Interviewer: The target is a bacterial MazG-like nucleotide pyrophosphohydrolase family protein.

Target sequence: MELKHLSEEIEAISKGYAEKYAIERDATWFLLKLQEEVGELIQSYLMLAGKARKKGKTPEELQAAFEEEVADVFCQTLLLARLHHIDIEEVVKKKWLYWKNA

Starting minibinder: NNDNAPNSPATRATKRRAVRVYKKEVKRYKDNIDDVRLVMKETGESEKDARESRAIIVFLKGLVADFEAQIKILEALLAQ

Predicted complex (target, then binder):
Amino acid sequence: MELKHLSEEIEAISKGYAEKYAIERDATWFLLKLQEEVGELIQSYLMLAGKARKKGKTPEELQAAFEEEVADVFCQTLLLARLHHIDIEEVVKKKWLYWKNA
Amino acid sequence: NNDNAPNSPATRATKRRAVRVYKKEVKRYKDNIDDVRLVMKETGESEKDARESRAIIVFLKGLVADFEAQIKILEALLAQ
């Protein structure tokens, strides 16, 4: 699946959810939601790494929860980029892939 | 009516939302600090593991301080 197509599918899901629950996805909402997902990512990592209480979760459950938070941060980042009309693949090419042949 | 004015109803609503989110994050990170300390005590960590845990606590305390500073600024603006 191309990243552009994935971004379109994620937008459709987020928009549908927001319409269902009467959530206004204004510019600030995207930033604050991303902030919350980063907090959840850090928390799930600490549990997975054995640095925080595991609260009765198996290693498999901790790994799955961490993977979900990584995906949540990624999806929210794509939504933010889409809101601001950022061609994220081009920016990644210029910023990160520049070092490929350094 | 200018929704981008510093004290407009829309701008104040945005500040209140940010405060609510930041307070939730402060609580999360404080709870994480408590958990890291509890696990250190319960497991009798090696010196390497203890150094890692202390570094994590320093990092989390930095996040708490940053969010608390932002909350203080926003609450002062909302009180005007």
């Amino acid at each position: 699946m191309e990243l552009k197509h994935l971004s379109e599918e994620i937008e459709a899901i987020s928009k549908g959810y927001a319409e269902k629950y009467a959530i206004e996805r204004d510019a600030t909402w995207f930033l604050l939601k991303l902030q919350e997902e980063v907090g959840e990512l850090i928390q799930s990592y600490l549990m997975l790494a054995g640095k925080a209480r595991k609260k009765g979760k198996t290693p498999e459950e901790l790994q799955a929860a961490f993977e979900e938070e990584v995906a949540d941060v990624f999806c929210q980042t794509l939504l933010l980029a889409r809101l601001h009309h950022i061609d994220i693949e081009e920016v990644v090419k210029k910023k990160w892939l520049y070092w490929k042949n350094a | 009516n200018n929704d981008n004015a510093p004290n407009s109803p829309a701008t104040r609503a945005t500040k209140r939302r940010a405060v609510r989110v930041y307070k939730k994050e402060v609580k999360r990170y404080k709870d994480n600090i408590d958990d890291v300390r509890l696990v250190m005590k319960e497991t009798g960590e090696s010196e390497k593991d203890a150094r890692e845990s202390r570094a994590i606590i320093v990092f989390l305390k930095g996040l708490v301080a940053d969010f608390e500073a932002q909350i203080k600024i926003l609450e002062a603006l909302l009180a005007q």

Designer: All structures and binding outcomes here are computed, not measured.

Interviewer: What happens with binder glutamate 52 to tyrosine and isoleucine 56 to arginine?

Designer: The pair is predicted to be strongly deleterious. In helix 2, Glu52 forms a salt bridge with target Lys51, while Ile56 rests against target Leu46 and Lys51. The mutant cannot be placed reliably, perhaps because it removes an acid and adds a positive charge beside that lysine.

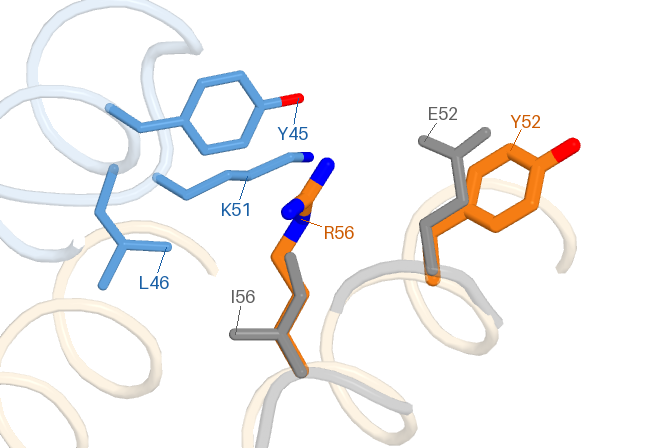
Isoleucine 56 to arginine and glutamate 52 to tyrosine near target Leu46 and Lys51, with old side chains gray, new ones orange and target residues blue. These views use one predicted model apiece and draw its polar contacts as dashes; the description keeps to bonds found in a majority of the models.

Interviewer: And asparagine 32 to leucine with valine 39 to isoleucine, in helix 1?

Designer: The calculation favors this mutant, which becomes the working design. Binder Leu32 keeps the asparagine's contact with target Leu46 and adds Gln43, while Ile39, like the valine, meets target Lys51 and Ala52. Extra nonpolar surface probably helps, though binder Glu52 loses its salt bridge.

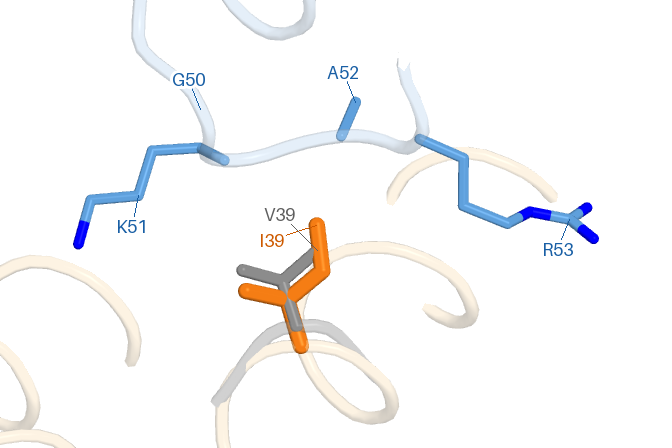
Valine 39 to isoleucine beside target Lys51 and Ala52.

Interviewer: What about tyrosine 29 to histidine, aspartate 35 to serine, glutamate 52 to leucine and phenylalanine 59 to threonine?

Designer: They are heavily disfavored, leaving no dependable binding arrangement. The original aromatic rings both cover target Ile42, and binder Asp35 in helix 1 pairs with target Arg53. Losing either feature could matter.

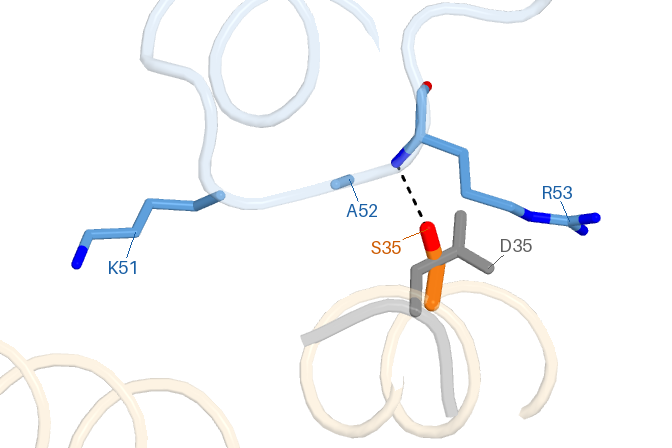
Aspartate 35 to serine near target Ala52 and Arg53.

Interviewer: Suppose we take alanine 18 to histidine, aspartate 35 to leucine, isoleucine 39 to lysine and leucine 63 to glutamate?

Designer: The predicted effect is very deleterious. Binder Leu35 still touches target Arg53 but cannot balance its charge, and Lys39 brings a positive charge to the same basic loop. Binder His18 retains contact with target Leu32, while position 63 loses its slight touch on target Ile42. Salt bridges gained elsewhere don't compensate.

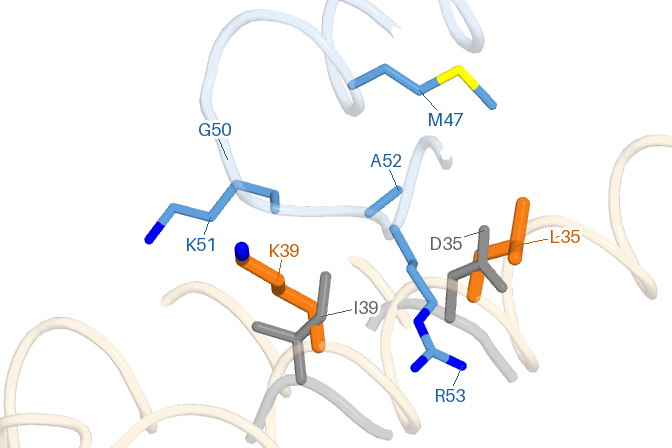
Aspartate 35 to leucine and isoleucine 39 to lysine along target Gly50 to Arg53.

Interviewer: How do leucine 38 to phenylalanine and isoleucine 39 to glutamate fare?

Designer: They are disfavored. Both keep their neighbors in the target loop, but hydrogen bonds from binder Asp35 and Ser53 to that loop disappear, despite new salt bridges. Position 39 may need nonpolar bulk even beside positive residues.

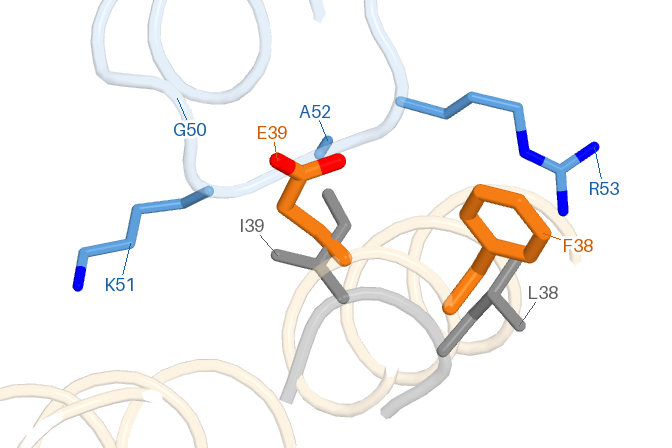
Isoleucine 39 to glutamate and leucine 38 to phenylalanine near target Lys51 and Arg53.

Interviewer: And asparagine 2 to aspartate, asparagine 7 to aspartate, proline 9 to glutamate and glutamate 25 to glutamine?

Designer: This set is predicted to be neutral and isn't kept. The first three, near the binder's N-terminus, make no lasting target contact. In helix 1, Gln25 replaces glancing contacts with a hydrogen bond to the backbone of target Gln35, without evident gain.

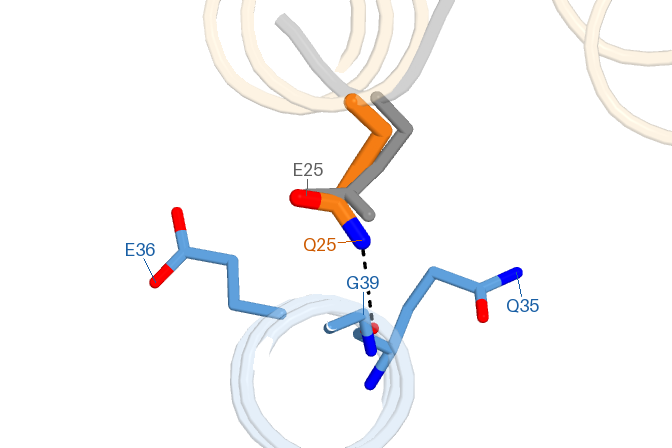
Glutamate 25 to glutamine near target Gln35, Glu36 and Gly39.

Interviewer: What of lysine 15 to histidine, valine 19 to isoleucine, aspartate 49 to glutamate and phenylalanine 67 to leucine?

Designer: The combination is predicted to be beneficial, and all four enter the working design. Binder positions 15 and 19 stay off the target. In helix 2, Glu49 preserves a backbone hydrogen bond to target Lys51, and Leu67 only grazes target Gln35, where the phenylalanine made fuller contact. These contacts don't explain the gain.

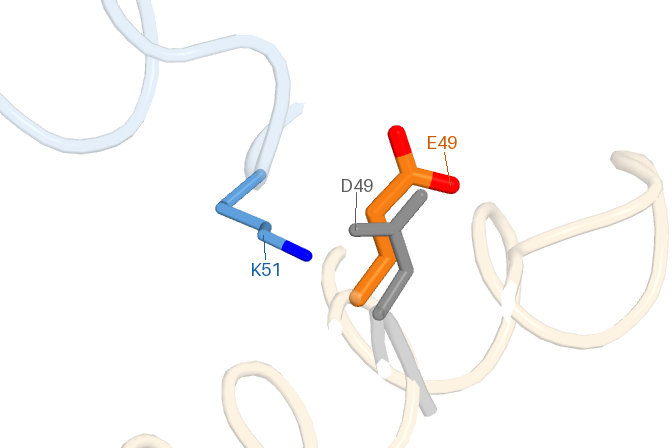
Aspartate 49 to glutamate beside target Lys51.

Interviewer: Then arginine 28 to histidine with aspartate 35 to lysine?

Designer: The calculation strongly disfavors them. In helix 1, His28 bonds to the backbone of target Gly39 but loses the arginine's contact with Glu40 and hydrogen bond to Gln43. Binder Lys35 gives up the bridge to target Arg53 and approaches target Lys55, which probably repels it.

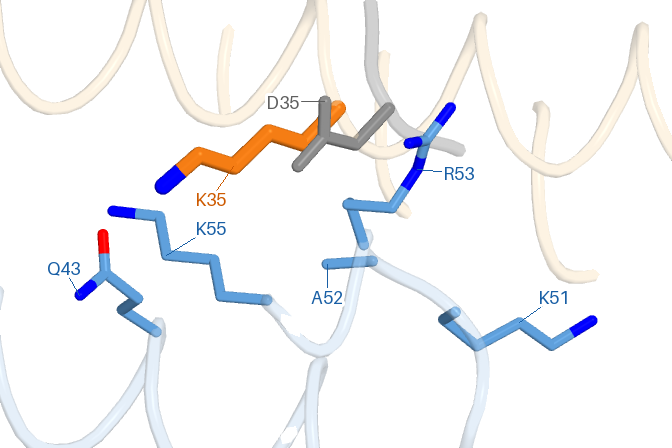
Aspartate 35 to lysine near target Arg53 and Lys55.

Interviewer: What follows from threonine 14 to phenylalanine, arginine 17 to phenylalanine, arginine 28 to tyrosine and glutamate 49 to methionine?

Designer: They come out as severely deleterious, with no trustworthy modelled complex. Aromatic rings cannot reproduce binder Arg17's salt bridge to target Asp26, or binder Arg28's charge near target Glu40, but the cause remains uncertain.

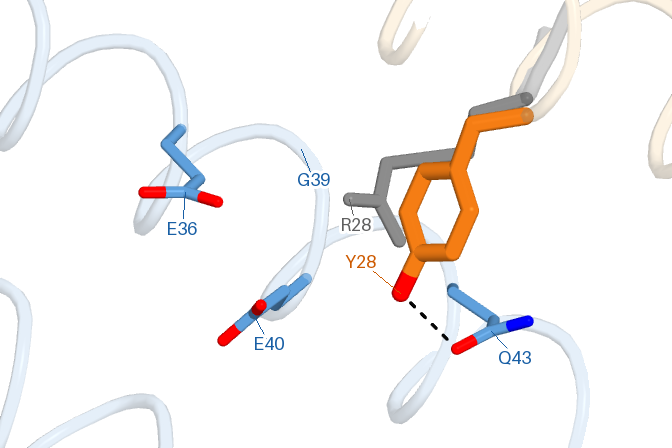
Arginine 28 to tyrosine near target Gly39, Glu40 and Gln43.

Interviewer: Consider threonine 14 to aspartate, aspartate 35 to glutamine, serine 53 to glycine and phenylalanine 59 to threonine.

Designer: That mutant is sharply disfavored. Binder Asp14 hydrogen-bonds to target Thr28 but sits near the like-charged Asp26. Binder Gln35 keeps the bond to target Arg53's backbone without the salt bridge. Binder Gly53 and Thr59 lose hold of target Lys51 and Ile42, respectively.

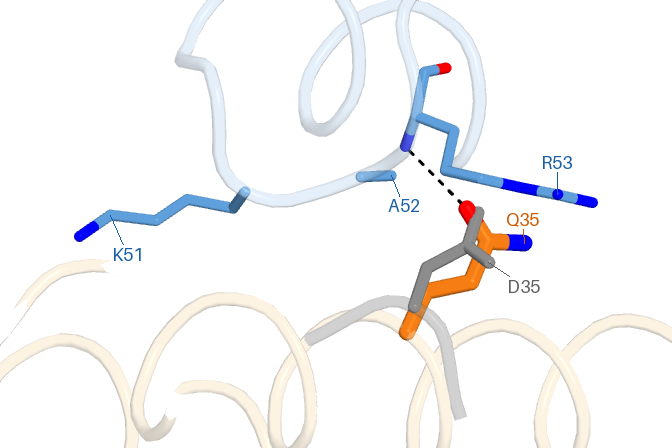
Aspartate 35 to glutamine beside target Ala52 and Arg53.

Interviewer: And aspartate 35 to arginine with glutamate 52 to arginine?

Designer: A strongly deleterious effect is predicted. Binder Arg35 touches only target Ala52, abandoning Arg53, and binder Arg52 loses the glutamate's faint contact with target Lys51. Both charge reversals seem ill suited to this positive loop.

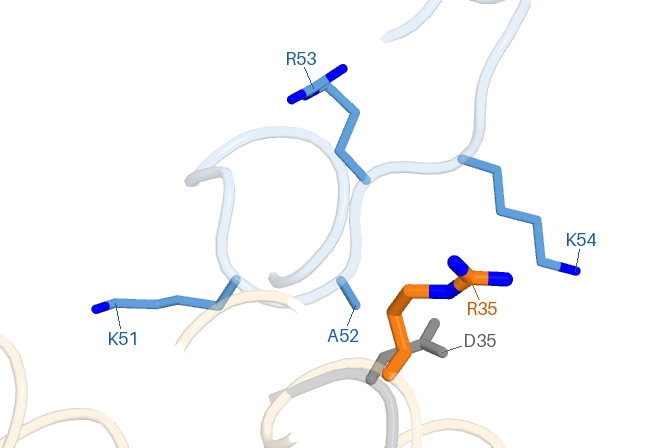
Aspartate 35 to arginine near target Lys51 to Lys54.

Interviewer: How about arginine 17 to methionine and alanine 18 to isoleucine?

Designer: These helix 1 mutations are disfavored. Both new side chains lie against target Thr28 and Leu32, but the salt bridge to target Asp26 is gone. Added nonpolar contact apparently doesn't replace it.

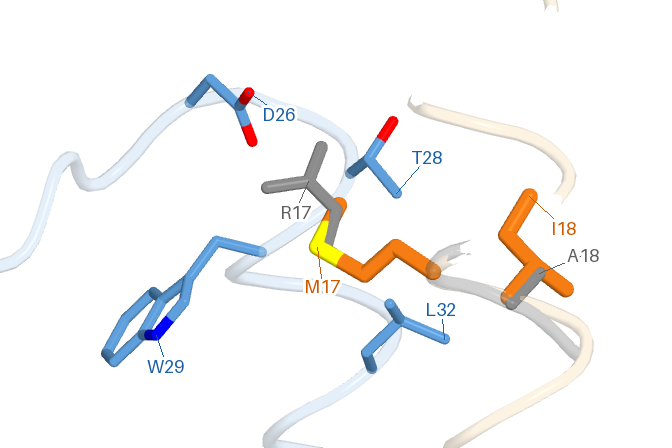
Arginine 17 to methionine and alanine 18 to isoleucine near target Asp26, Thr28 and Leu32.

Interviewer: What about glutamate 25 to glutamine with leucine 32 to serine?

Designer: The pair is predicted to be very deleterious. Binder Ser32 scarcely reaches target Gln43 and Leu46, and binder Ile39 slips off target Lys51. Binder Gln25 again bonds to target Gln35's backbone, as in the neutral mutant, so losing the leucine is the likelier cause.

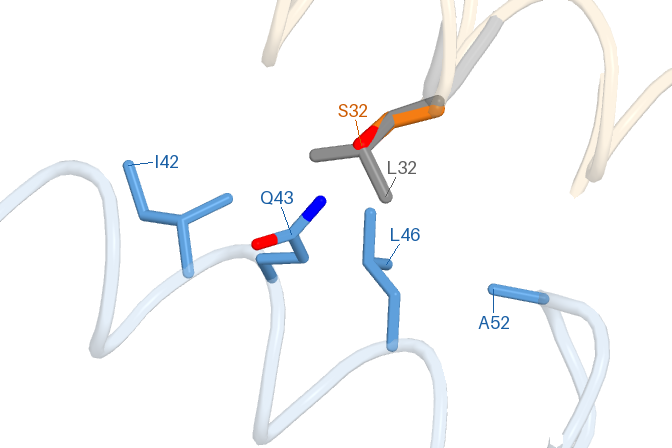
Leucine 32 to serine near target Gln43 and Leu46.

Interviewer: And alanine 18 to leucine, glutamate 25 to glutamine, leucine 38 to glycine and leucine 60 to isoleucine?

Designer: Together they are heavily disfavored. Binder Leu18 still meets target Leu32 and Gln25 makes its usual bond, but Ile60 in helix 2 largely withdraws from target Leu46. Binder position 38 remains marginal to the interface, though glycine may loosen its helix.

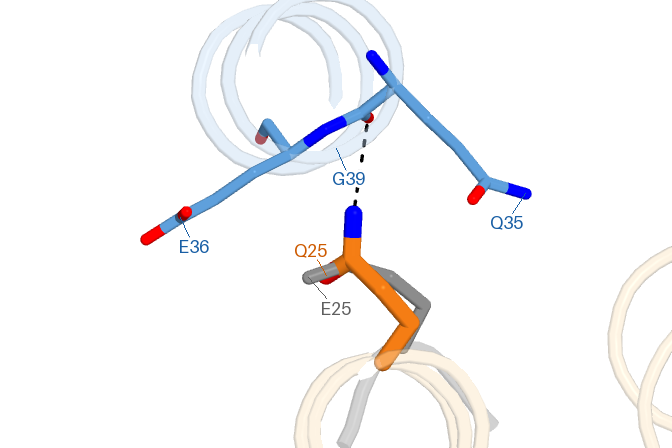
Glutamate 25 to glutamine beside target Gln35 and Glu36.

Interviewer: What happens with glutamate 25 to arginine and arginine 28 to lysine?

Designer: The calculation disfavors them by a wide margin. Both new side chains form salt bridges with target Glu40, yet binder Lys28 loses the arginine's contact with target Gly39, and binder Val21 leaves target Glu36. Fit may matter more here than charge pairing.

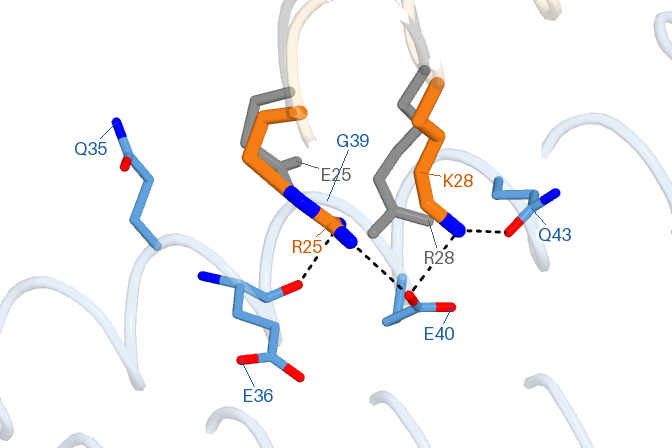
Arginine 28 to lysine and glutamate 25 to arginine near target Glu36, Glu40 and Gln43.

Interviewer: And arginine 28 to tyrosine with glutamate 52 to leucine?

Designer: This is predicted to be strongly deleterious. Binder Tyr28 covers target Gly39 and Glu40 but loses Gln43 entirely, hydrogen bond included. Binder Leu52 makes fuller contact with target Lys51, evidently without making up the difference.

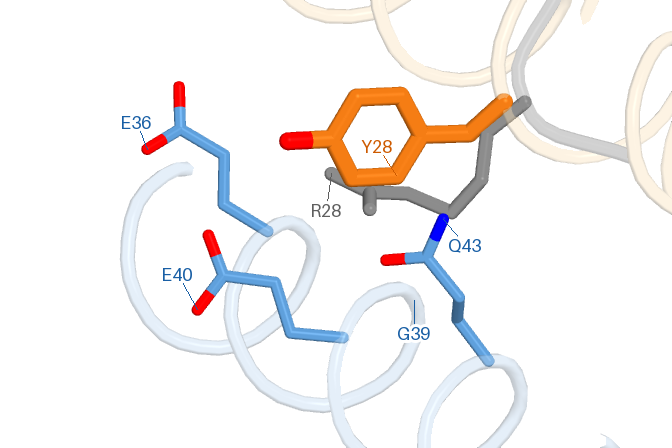
Arginine 28 to tyrosine beside target Gly39, Glu40 and Gln43.

Interviewer: Take arginine 17 to glutamate, isoleucine 39 to valine, lysine 48 to glutamate and glutamate 49 to aspartate.

Designer: They are disfavored. Binder Glu17 cannot pair with target Asp26, and Asp49 loses the backbone bond to target Lys51. Binder Val39 still meets the target loop, while position 48 makes no steady contact. The lost polar interactions may be responsible.

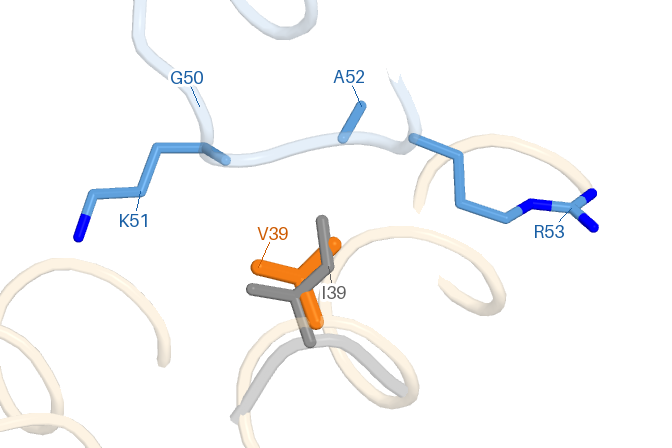
Isoleucine 39 to valine near target Lys51, Ala52 and Arg53.

Interviewer: What of valine 21 to glutamine, arginine 28 to leucine, aspartate 35 to tyrosine and leucine 60 to phenylalanine?

Designer: The prediction is severely deleterious, and the binder's placement is unresolved. The mutations remove the charges of binder Arg28 and Asp35 and alter side chains facing target Leu32 and Leu46, so none can be singled out.

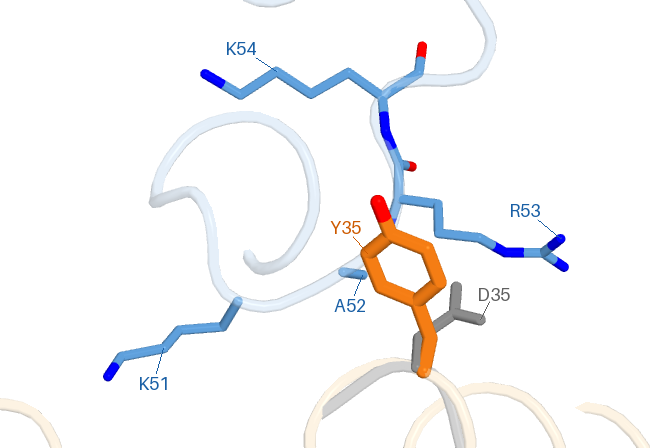
Aspartate 35 to tyrosine, overlaid on the earlier design's pose, near target Ala52 and Arg53.

Interviewer: And leucine 38 to alanine with isoleucine 39 to glutamine?

Designer: The calculation disfavors the pair. Binder Ala38 loses the leucine's light touch on target Arg53, and Gln39 keeps target Ala52 but loses Lys51. Less nonpolar cover on the loop is a plausible reason.

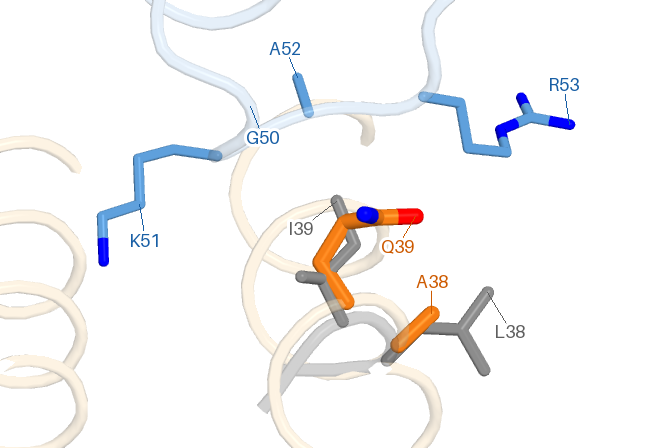
Isoleucine 39 to glutamine and leucine 38 to alanine near target Lys51 to Arg53.

Interviewer: Which design comes out best overall?

Designer: The working design, with His15, Ile19, Leu32, Ile39, Glu49 and Leu67. It is predicted to bind far better than the start, through a confidently modelled interface.

Its sequence: NNDNAPNSPATRATHRRAIRVYKKEVKRYKDLIDDVRLIMKETGESEKEARESRAIIVFLKGLVADLEAQIKILEALLAQ

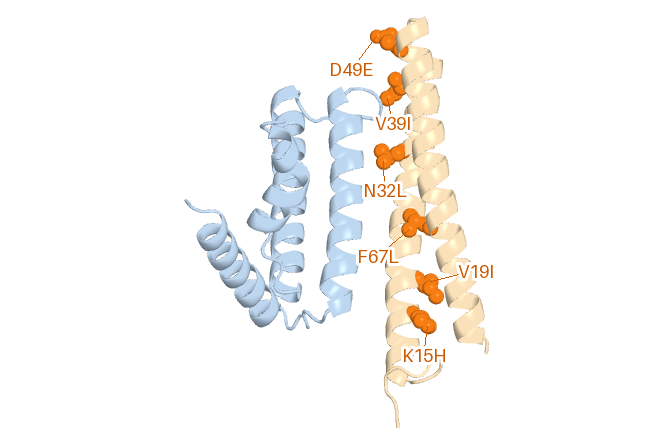
The final complex, with target pale blue, binder pale orange and side chains differing from the start as orange spheres.

Interviewer: So what does this target want from a binder?

Designer: The predictions favor nonpolar cover along its helical face: binder Ala18, Val21 and Tyr22 on target Leu32, the rings of Tyr29 and Phe59 on target Ile42, and binder Leu32, Ile56 and Leu60 on target Leu46. They also favor binder Arg17 pairing with target Asp26, and binder Arg28 spanning target Gly39, Glu40 and Gln43. At the target's basic loop, they favor binder Asp35 facing Arg53, nonpolar Ile39 against Lys51 and Ala52, and binder Glu45, Glu49 and Ser53 bonding to Lys51.

Because mutations come in groups, individual roles are inferences. Still, the predictions argue against replacing binder Arg17, Arg28 or Asp35, putting small or polar side chains at binder positions 32 and 39, and adding positive charge beside the target's basic loop.